Engineer: The target is ribulose-phosphate 3-epimerase from Pseudomonadota, possibly just one domain: MVKPVDRIVPDFAAAGASIITFHPEASEHVDRTLQLIKENGCKAGLVFNPATPLSYLDYVMDKLDVILLMSVNPGFGGQSFIPQTLDKLREVRRRIDESGFDIRLEVDGA

The starting binder is a nanobody: EVQLVESGGGVVQPGGSLRLSCAASGFTYPPFIMYWYRQAAGIERELIASITKEGEPEYVDSVKGRFTISRDNSENTMYLQMNSLRAEDTGLYYCATPTLRRFIISSVWGQGTLVTVSS

Structure prediction before any mutation:
């Protein structure tokens, strides 16, 4: 993953993106990256690979429009569904419900 | 669909020169920024140079003054001119660019081209 992602956010927004999400590992300051996306007129979100820890959510829930959970690791052809995805999905749903923020939860790779 | 392909690697003596190419295909827009990385054996991949679509380059200190990054937007190709090569420049050289696919910022990487600096 090329880091940092902040440098290219305005370019993607100007090219017509309405939603921009990123892997938190690609940002040095996740809250700043989320704010930059929203300042460029886009909905902002985070993408979690199967092994990416949910602690990245701990202090940024108020800045999220979308959370995307990957059910397979990117870059591996022929991957099967990772069973822990259901447990992770339930935990993220619980955190969204407790937060009181309107955050869209999506699963990709099904 | 999007693809980066490096070429131009080879074996060269210390003090020699090589020119690497990175051909980009399948993009619906010119890549906004392109990178060169290198990886020596047993070491993590390191960024060495970048160039914006407007042609503004940046370099890490270890290659500044010896390497020149450039790009030709009409051929959608990036280049790395490597002069005054040293043994420590030996490694696998990758090009990379960020992409947006289904609203996710991601990266495209080439497969790499090998540069060996030895006598």
């Amino acid at each position: 993953m090329v880091k940092p992602v902040d440098r290219i956010v305005p370019d993607f927004a100007a090219a017509g993106a309405s939603i921009i999400t990123f892997h938190p590992e690609a940002s040095e300051h996740v809250d700043r990256t989320l704010q930059l996306i929203k300042e460029n007129g886009c909905k902002a979100g985070l993408v979690f690979n199967p092994a990416t820890p949910l602690s990245y959510l701990d202090y940024v829930m108020d800045k999220l429009d979308v959370i995307l959970l990957m059910s397979v690791n990117p870059g591996f052809g022929g991957q099967s569904f990772i069973p822990q995805t259901l447990d992770k999905l339930r935990e993220v749903r619980r955190r969204i419900d407790e937060s009181g923020f309107d955050i869209r939860l999506e699963v990709d790779g099904a | 669909e999007v693809q980066l392909v490096e070429s131009g690697g080879g074996v060269v003596q210390p003090g020699g020169s090589l020119r690497l190419s990175c051909a980009a295909s399948g993009f619906t827009y010119p890549p906004f920024i392109m990178y060169w990385y290198r990886q020596a054996a047993g070491i993590e991949r390191e960024l060495i140079a970048s160039i914006t679509k407007e042609g503004e380059p940046e370099y890490v200190d270890s290659v500044k003054g010896r390497f020149t990054i450039s790009r030709d937007n009409s051929e959608n190709t990036m280049y790395l001119q490597m002069n005054s090569l040293r043994a420590e420049d030996t490694g696998l050289y990758y090009c990379a660019t960020p992409t947006l696919r289904r609203f996710i910022i991601s990266s495209v990487w080439g497969q790499g081209t090998l540069v060996t600096v030895s006598s």

Where does it sit?

Analyst: Across a helical patch and neighboring strands. Binder CDR3 pairs its backbone with target T21 amid hydrophobic side chains, while CDR1 and CDR2 meet target R7, D11 and F12. Numbering is sequential along each chain, not an antibody scheme. All structures and binding effects here are a model's presumably reasonable guesses, not measurements.

Engineer: Suppose the first round swaps Y to F at position 29 and E to T at position 58 of the binder. An upgrade?

Analyst: No, a predicted wash, so the starting design remains the current lead. Binder F29 gains packing on target F12 and A15, but T58 gives up the salt bridge to target R7. The effects may cancel.

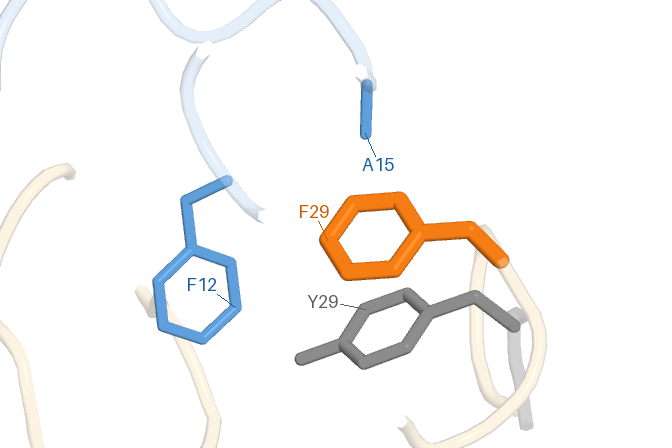
Y to F at position 29 near target F12 and A15, with the old side chain gray, the new orange and target residues blue. Throughout, dashed lines are the polar contacts of just the one model drawn; a bond that most other predictions lack is treated as absent in the text.

Engineer: Is it neutral to change T to P at position 28, F to P at position 32 and T to W at position 52?

Analyst: No, it's predicted to be beneficial, and becomes the current lead. Binder T52 only grazed target R7, whereas the broad W52 ring covers target P4, R7 and I8. Binder P32 trades target F12 for I8 while keeping D11, and binder P28 makes no steady contact. The pose shifts, adding salt bridges from binder K53 to target D11 and binder E54 to target R7. No mutation can be credited alone.

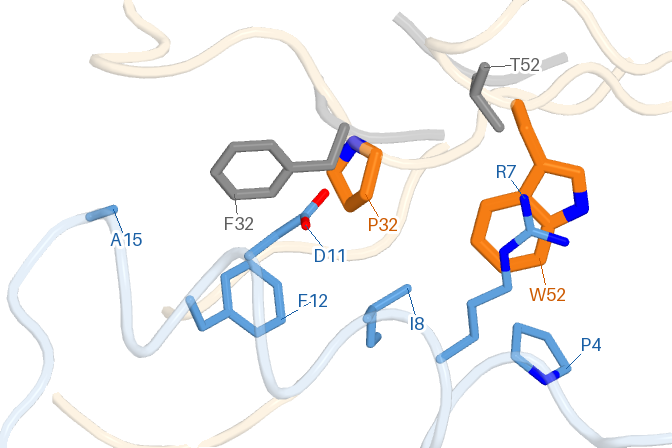
F to P at position 32 and T to W at position 52, with target P4, R7, I8, D11 and F12.

Engineer: Rate P to I at position 32, E to D at position 58 and F to H at position 103.

Analyst: Harmful, the prediction says, so they're dropped. Binder I32 adds target F12, but H103 loses side-chain packing on target T21, D58 leaves target M1, and Y29 slips off target A15. The cause isn't isolated.

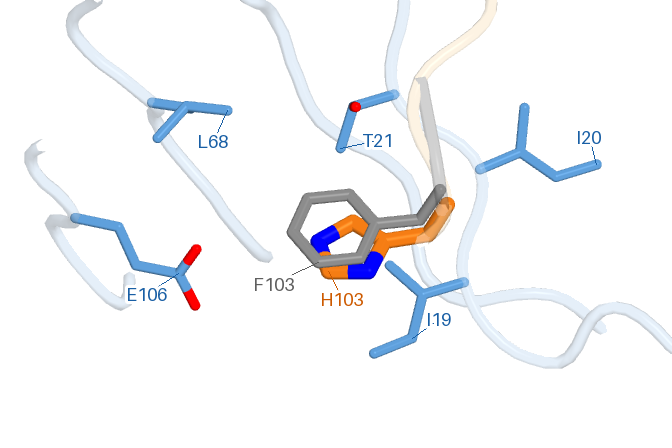
F to H at position 103, beside target I19, I20 and T21.

Engineer: Weaker or stronger with Y to K at position 29 and T to E at position 99?

Analyst: Weaker, as modelled. Binder Y29 lay against target F12 and A15, while lysine only brushes the latter. Binder E99 stays at the fringe of target F12. Charges plausibly suit this nonpolar patch poorly.

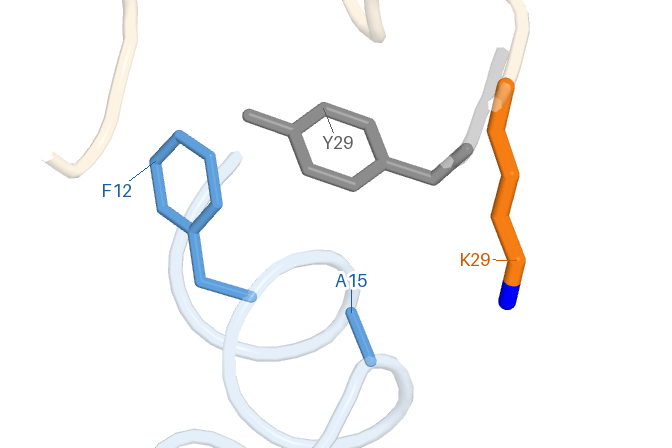
Y to K at position 29, with target F12 and A15.

Engineer: Would T to A at position 99 with F to H at position 103 be an upgrade?

Analyst: Yes, a predicted upgrade, and both join the current lead. Binder A99 skims target F12, as threonine did. Binder H103 keeps its contact with target I19 and its backbone hydrogen bonds to target T21, but loses packing on the latter. The contacts don't explain the gain. This histidine also appeared in a losing combination, so a group's result needn't apply to each member.

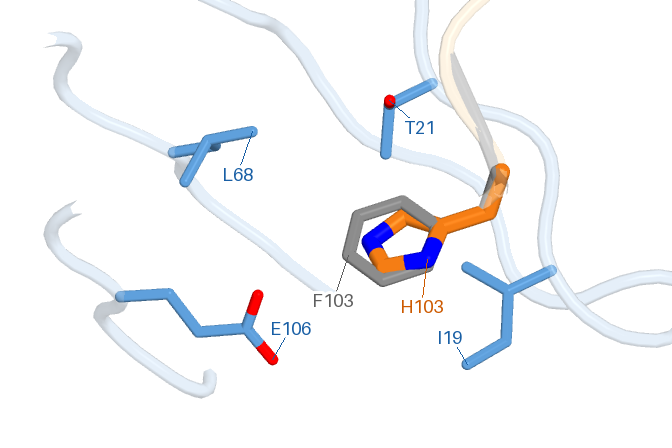
F to H at position 103, with target I19, T21 and L68.

Engineer: Are P to N at position 32, W to T at position 52 and L to M at position 100 neutral together?

Analyst: No, they're computed to be highly detrimental. Binder N32 and T52 hardly reach the helical patch their predecessors covered, and M100 keeps target F12 but loses target I20. The bridge from binder K53 to target D11 also goes. Reduced nonpolar coverage probably contributes.

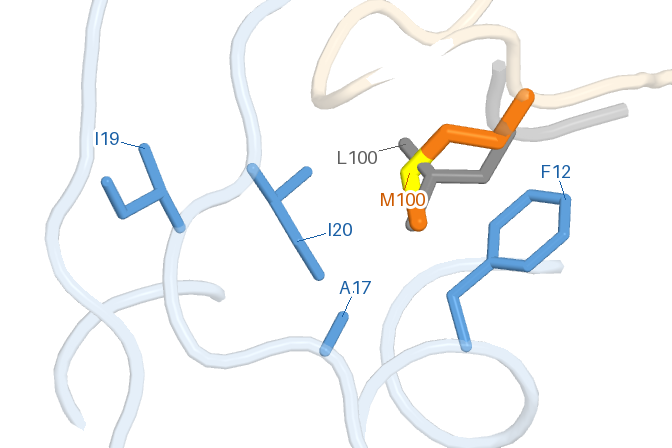
L to M at position 100, among target F12, A17, I19 and I20.

Engineer: How do K to R at position 53 and P to H at position 98 rate?

Analyst: Beneficial, by prediction, and this becomes the current lead. Binder R53 still pairs with target D11, and H98 still rests on target I8. Arginine's flat charged group may meet the carboxylate better, or histidine may fit more snugly, but the unchanged partners can't settle that.

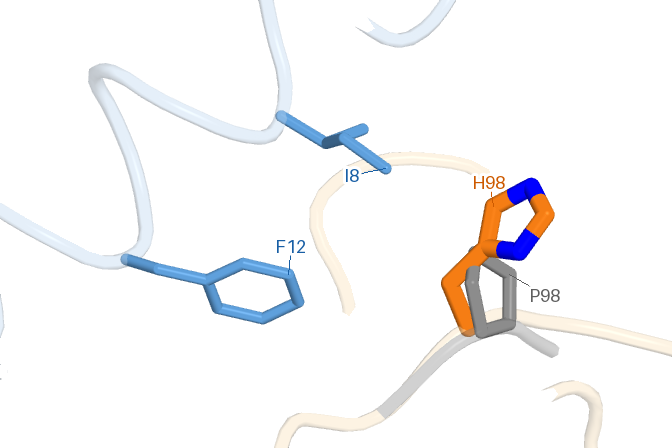
P to H at position 98, near target I8 and F12.

Engineer: Weaker or stronger with Y to F at position 29, A to T at position 99 and I to V at position 104?

Analyst: Predicted weaker. Binder F29 loses target F12 and A15, although phenylalanine reached them in the first round. Binder V104, a carbon shorter, now only grazes target V47 and L68, suggesting that reach matters there. Binder position 99 remains peripheral.

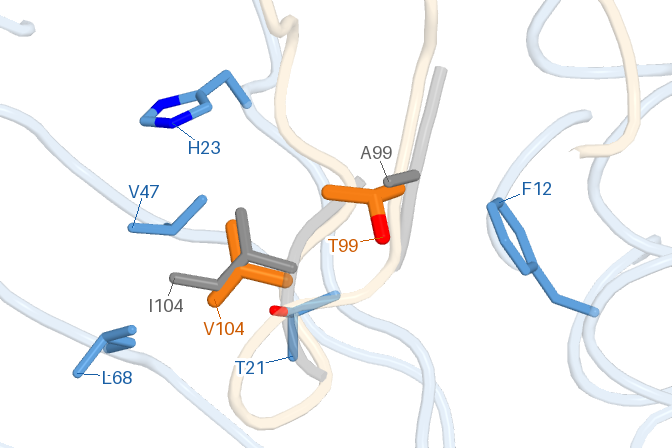
I to V at position 104 and A to T at position 99, with target F12, V47 and L68.

Engineer: Suppose we take Y to W at position 29 and R to G at position 53. An upgrade?

Analyst: No, a large predicted downgrade. Binder W29 extends its coverage to target G16 and A17, but G53 cannot bridge to target D11. Binder E54 and E56 also release target R7, though binder E58 picks it up. Extra packing apparently doesn't offset the disturbed charge pairs.

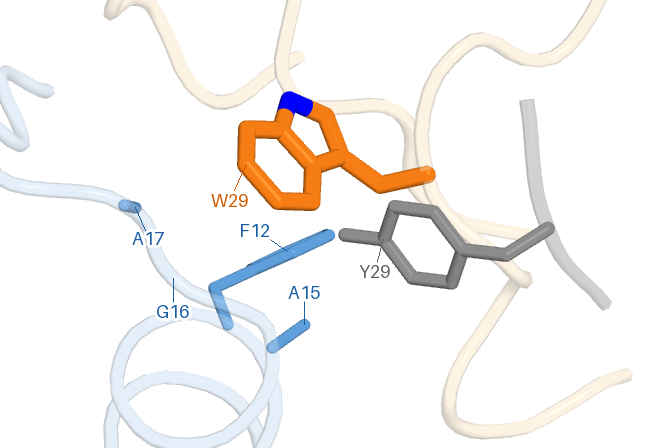
Y to W at position 29 by target F12, A15, G16 and A17, with the old binder laid onto the new pose.

Engineer: Is R to Y at position 53 with H to F at position 103 neutral?

Analyst: No, strongly detrimental in the model. Binder Y53 loses target D11, and binder E54 leaves target R7 to lie near that aspartate, where like charges may repel. Binder F103 also lacks histidine's hydrogen bond to the backbone of target I19.

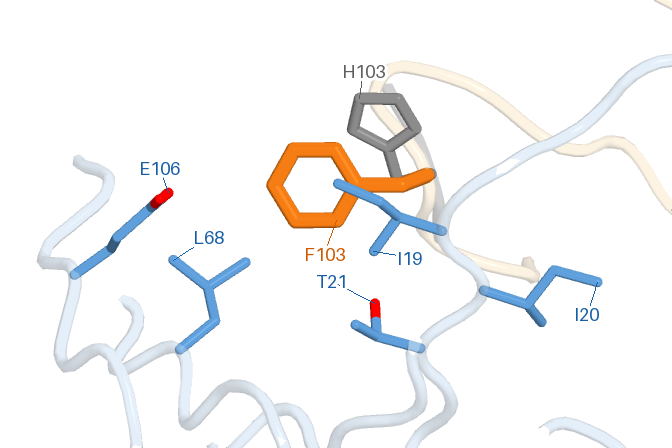
H to F at position 103, beside target I19, I20 and T21.

Engineer: Rate P to R at position 32, H to F at position 98 and I to L at position 104.

Analyst: Expected to be very harmful. Binder R32 loses target D11 despite its complementary charge. Binder F98 adds target M1 and P4, while binder L104 trades target L68 for F22 and H23. The salt bridges to target R7 vanish, so the new shapes may unsettle the wider fit.

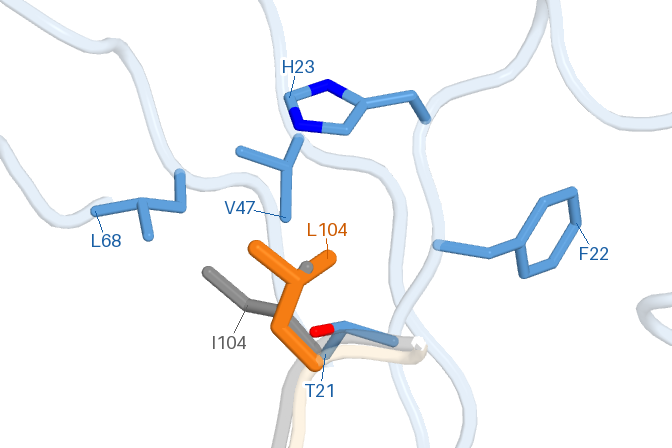
I to L at position 104, among target F22, H23, V47 and L68.

Engineer: Weaker or stronger with W to D at position 52, E to A at position 56 and I to S at position 104?

Analyst: Much weaker, as predicted. Binder D52 surrenders tryptophan's packing, A56 cannot pair with target R7, and S104 loses target L68 and scarcely reaches target V47. Small polar side chains probably leave both hydrophobic patches underfilled.

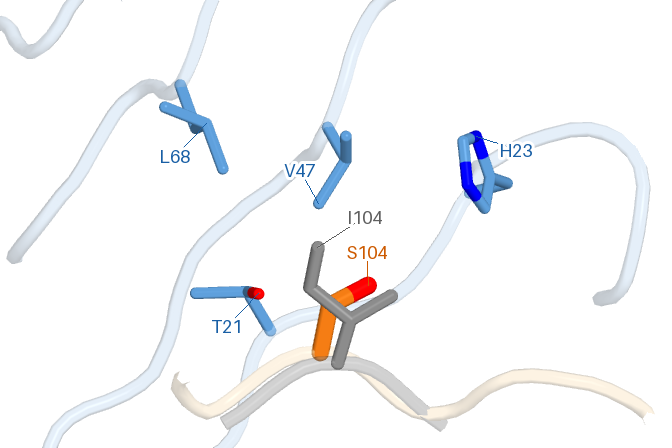
I to S at position 104, with target T21, H23, V47 and L68.

Engineer: Would Y to Q at position 35 and H to R at position 98 be an upgrade?

Analyst: No, a steep computed downgrade. Binder Q35 loses a light touch on target P4, while R98 keeps target I8. That hardly explains the size, though added positive charge near the helix carrying target R7 might be unfavorable.

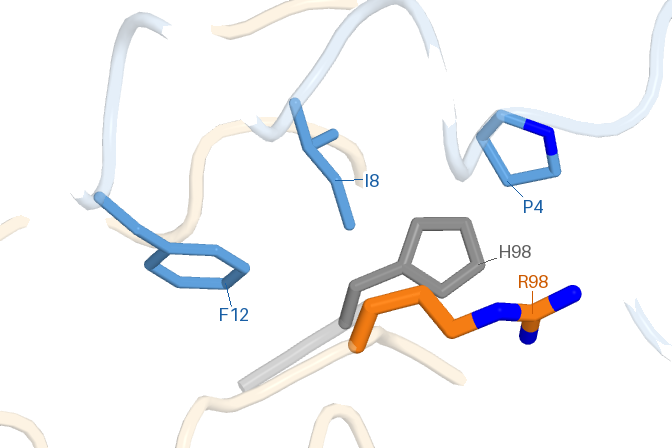
H to R at position 98, near target P4, I8 and F12.

Engineer: Is it neutral to combine W to T at position 52, E to K at position 54 and A to T at position 99?

Analyst: No, it's predicted to be severely detrimental. Binder T52 merely skims target R7, and binder K54 and E56 make no bridge to it. Binder T99 stays marginal. Removing the ring and reversing a charge probably undermine the same patch.

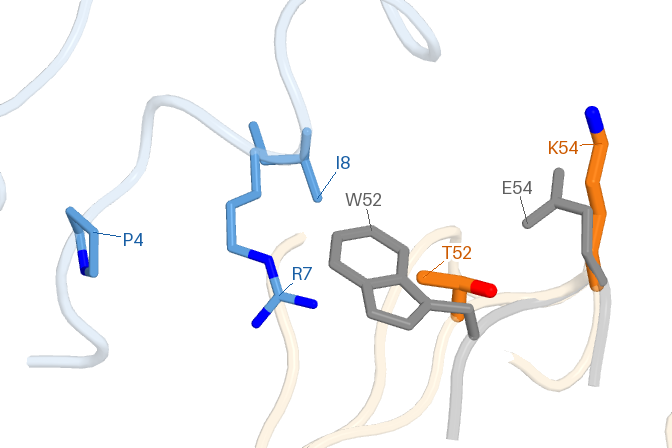
W to T at position 52 and E to K at position 54, with target P4, R7 and I8.

Engineer: Rate R to M at position 53 with I to Y at position 105.

Analyst: Harmful, in the model. Uncharged binder M53 forfeits the bridge to target D11. Binder Y105 keeps its backbone pairing and exchanges target I20 for V5, I8 and A26. Its broader contact doesn't rescue the pair, and its own effect is unknown.

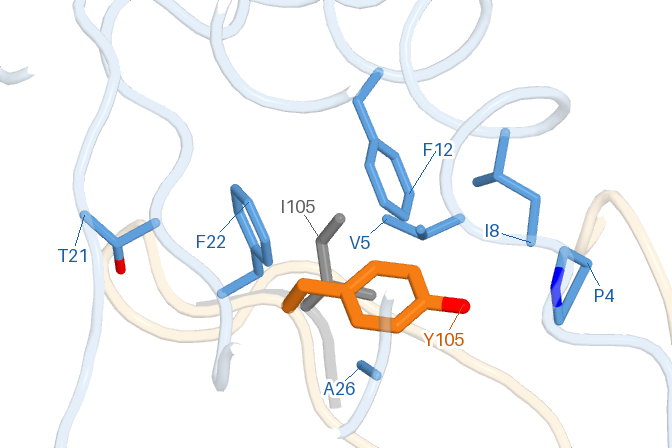
I to Y at position 105, among target V5, I8, F12, F22 and A26.

Engineer: Weaker or stronger with I to V at position 33 and Y to M at position 35?

Analyst: Weaker, by prediction. Binder V33 brushes target I8 as isoleucine did, and M35 loses a faint contact with target P4. Such small differences offer no clear explanation.

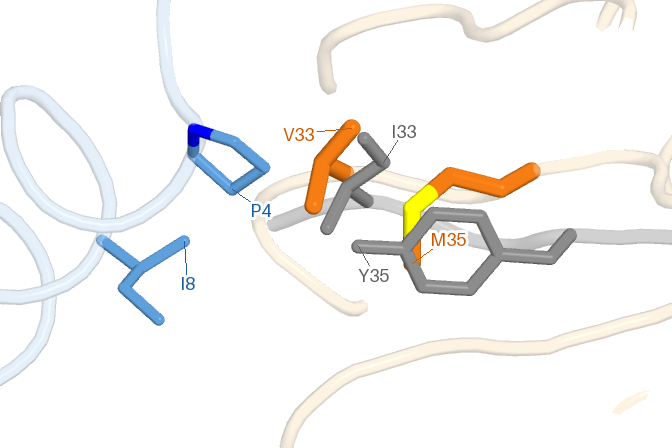
I to V at position 33 and Y to M at position 35, near target P4 and I8.

Engineer: Suppose we swap W to F at position 52, E to R at position 56 and L to I at position 100. An upgrade?

Analyst: No, a major predicted downgrade, with a placement too uncertain to read contacts from. Binder W52 and L100 previously supplied packing, and E56 paired with target R7. Arginine could repel that partner, but this is conjecture.

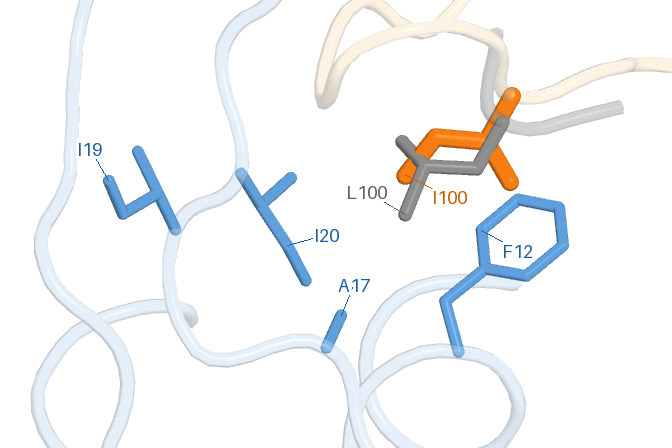
L to I at position 100, with target F12, A17, I19 and I20.

Engineer: Is Y to I at position 29 with H to P at position 98 neutral?

Analyst: No, very detrimental as modelled. Binder I29 leaves target F12 and A15 and only grazes target D11, while binder P98 retains target I8. Lost aromatic packing may matter, but proline also undoes part of an earlier favorable pair.

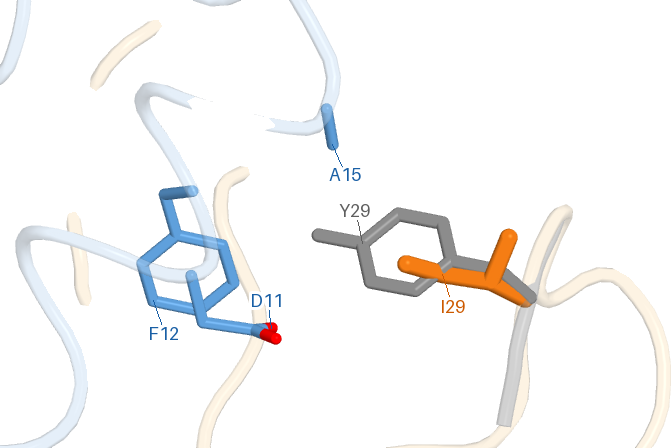
Y to I at position 29, by target D11, F12 and A15.

Engineer: Weaker or stronger with Y to V at position 35 and R to K at position 53?

Analyst: Expected to be weaker. Binder V35 no longer brushes target P4. Binder K53 preserves the bridge to target D11, but binder E54 now sits near that same acid, possibly adding repulsion.

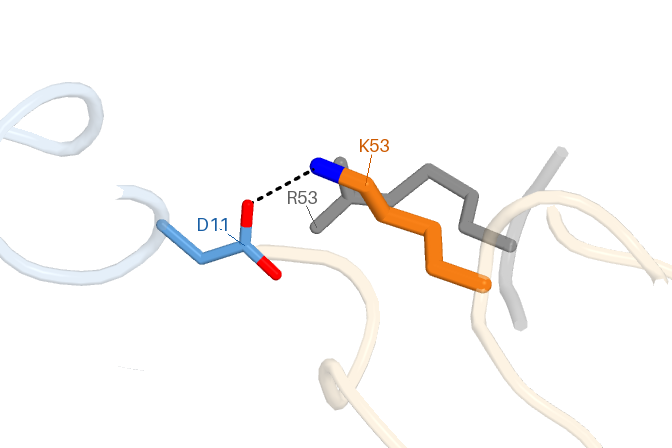
R to K at position 53, beside target D11.

Engineer: Which design comes out best overall?

Analyst: The lead from round seven, predicted to bind far better than the start: EVQLVESGGGVVQPGGSLRLSCAASGFPYPPPIMYWYRQAAGIERELIASIWREGEPEYVDSVKGRFTISRDNSENTMYLQMNSLRAEDTGLYYCATHALRRHIISSVWGQGTLVTVSS

Its changed residues are P28, P32, W52, R53, H98, A99 and H103.

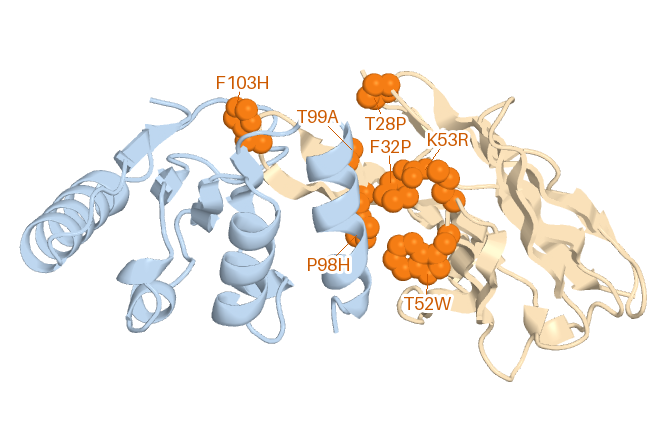
The final complex, with the target pale blue, the binder pale orange and side chains differing from the start as orange spheres.

Engineer: So what does this target want from a binder?

Analyst: On the helical patch, the predictions favor rings: binder W52 over target P4, R7 and I8, binder Y29 on target F12 and A15, and binder P32 and H98 against target I8. They also favor matched charges, with binder R53 at target D11 and binder E54 and E56 at target R7.

Along the strands, they favor binder H103 and I105 pairing backbones with target T21, with the histidine also hydrogen bonding to target I19. Hydrophobic binder L100 and I105 cover target F12 and I20, and binder I104 reaches target V47 and L68.

They argue against shrinking binder positions 52 or 104, removing or reversing the matched charges, or replacing binder Y35, light as its contact is. Added bulk doesn't make up for lost salt bridges in these designs. Because every round combines mutations, each single-position preference remains an inference.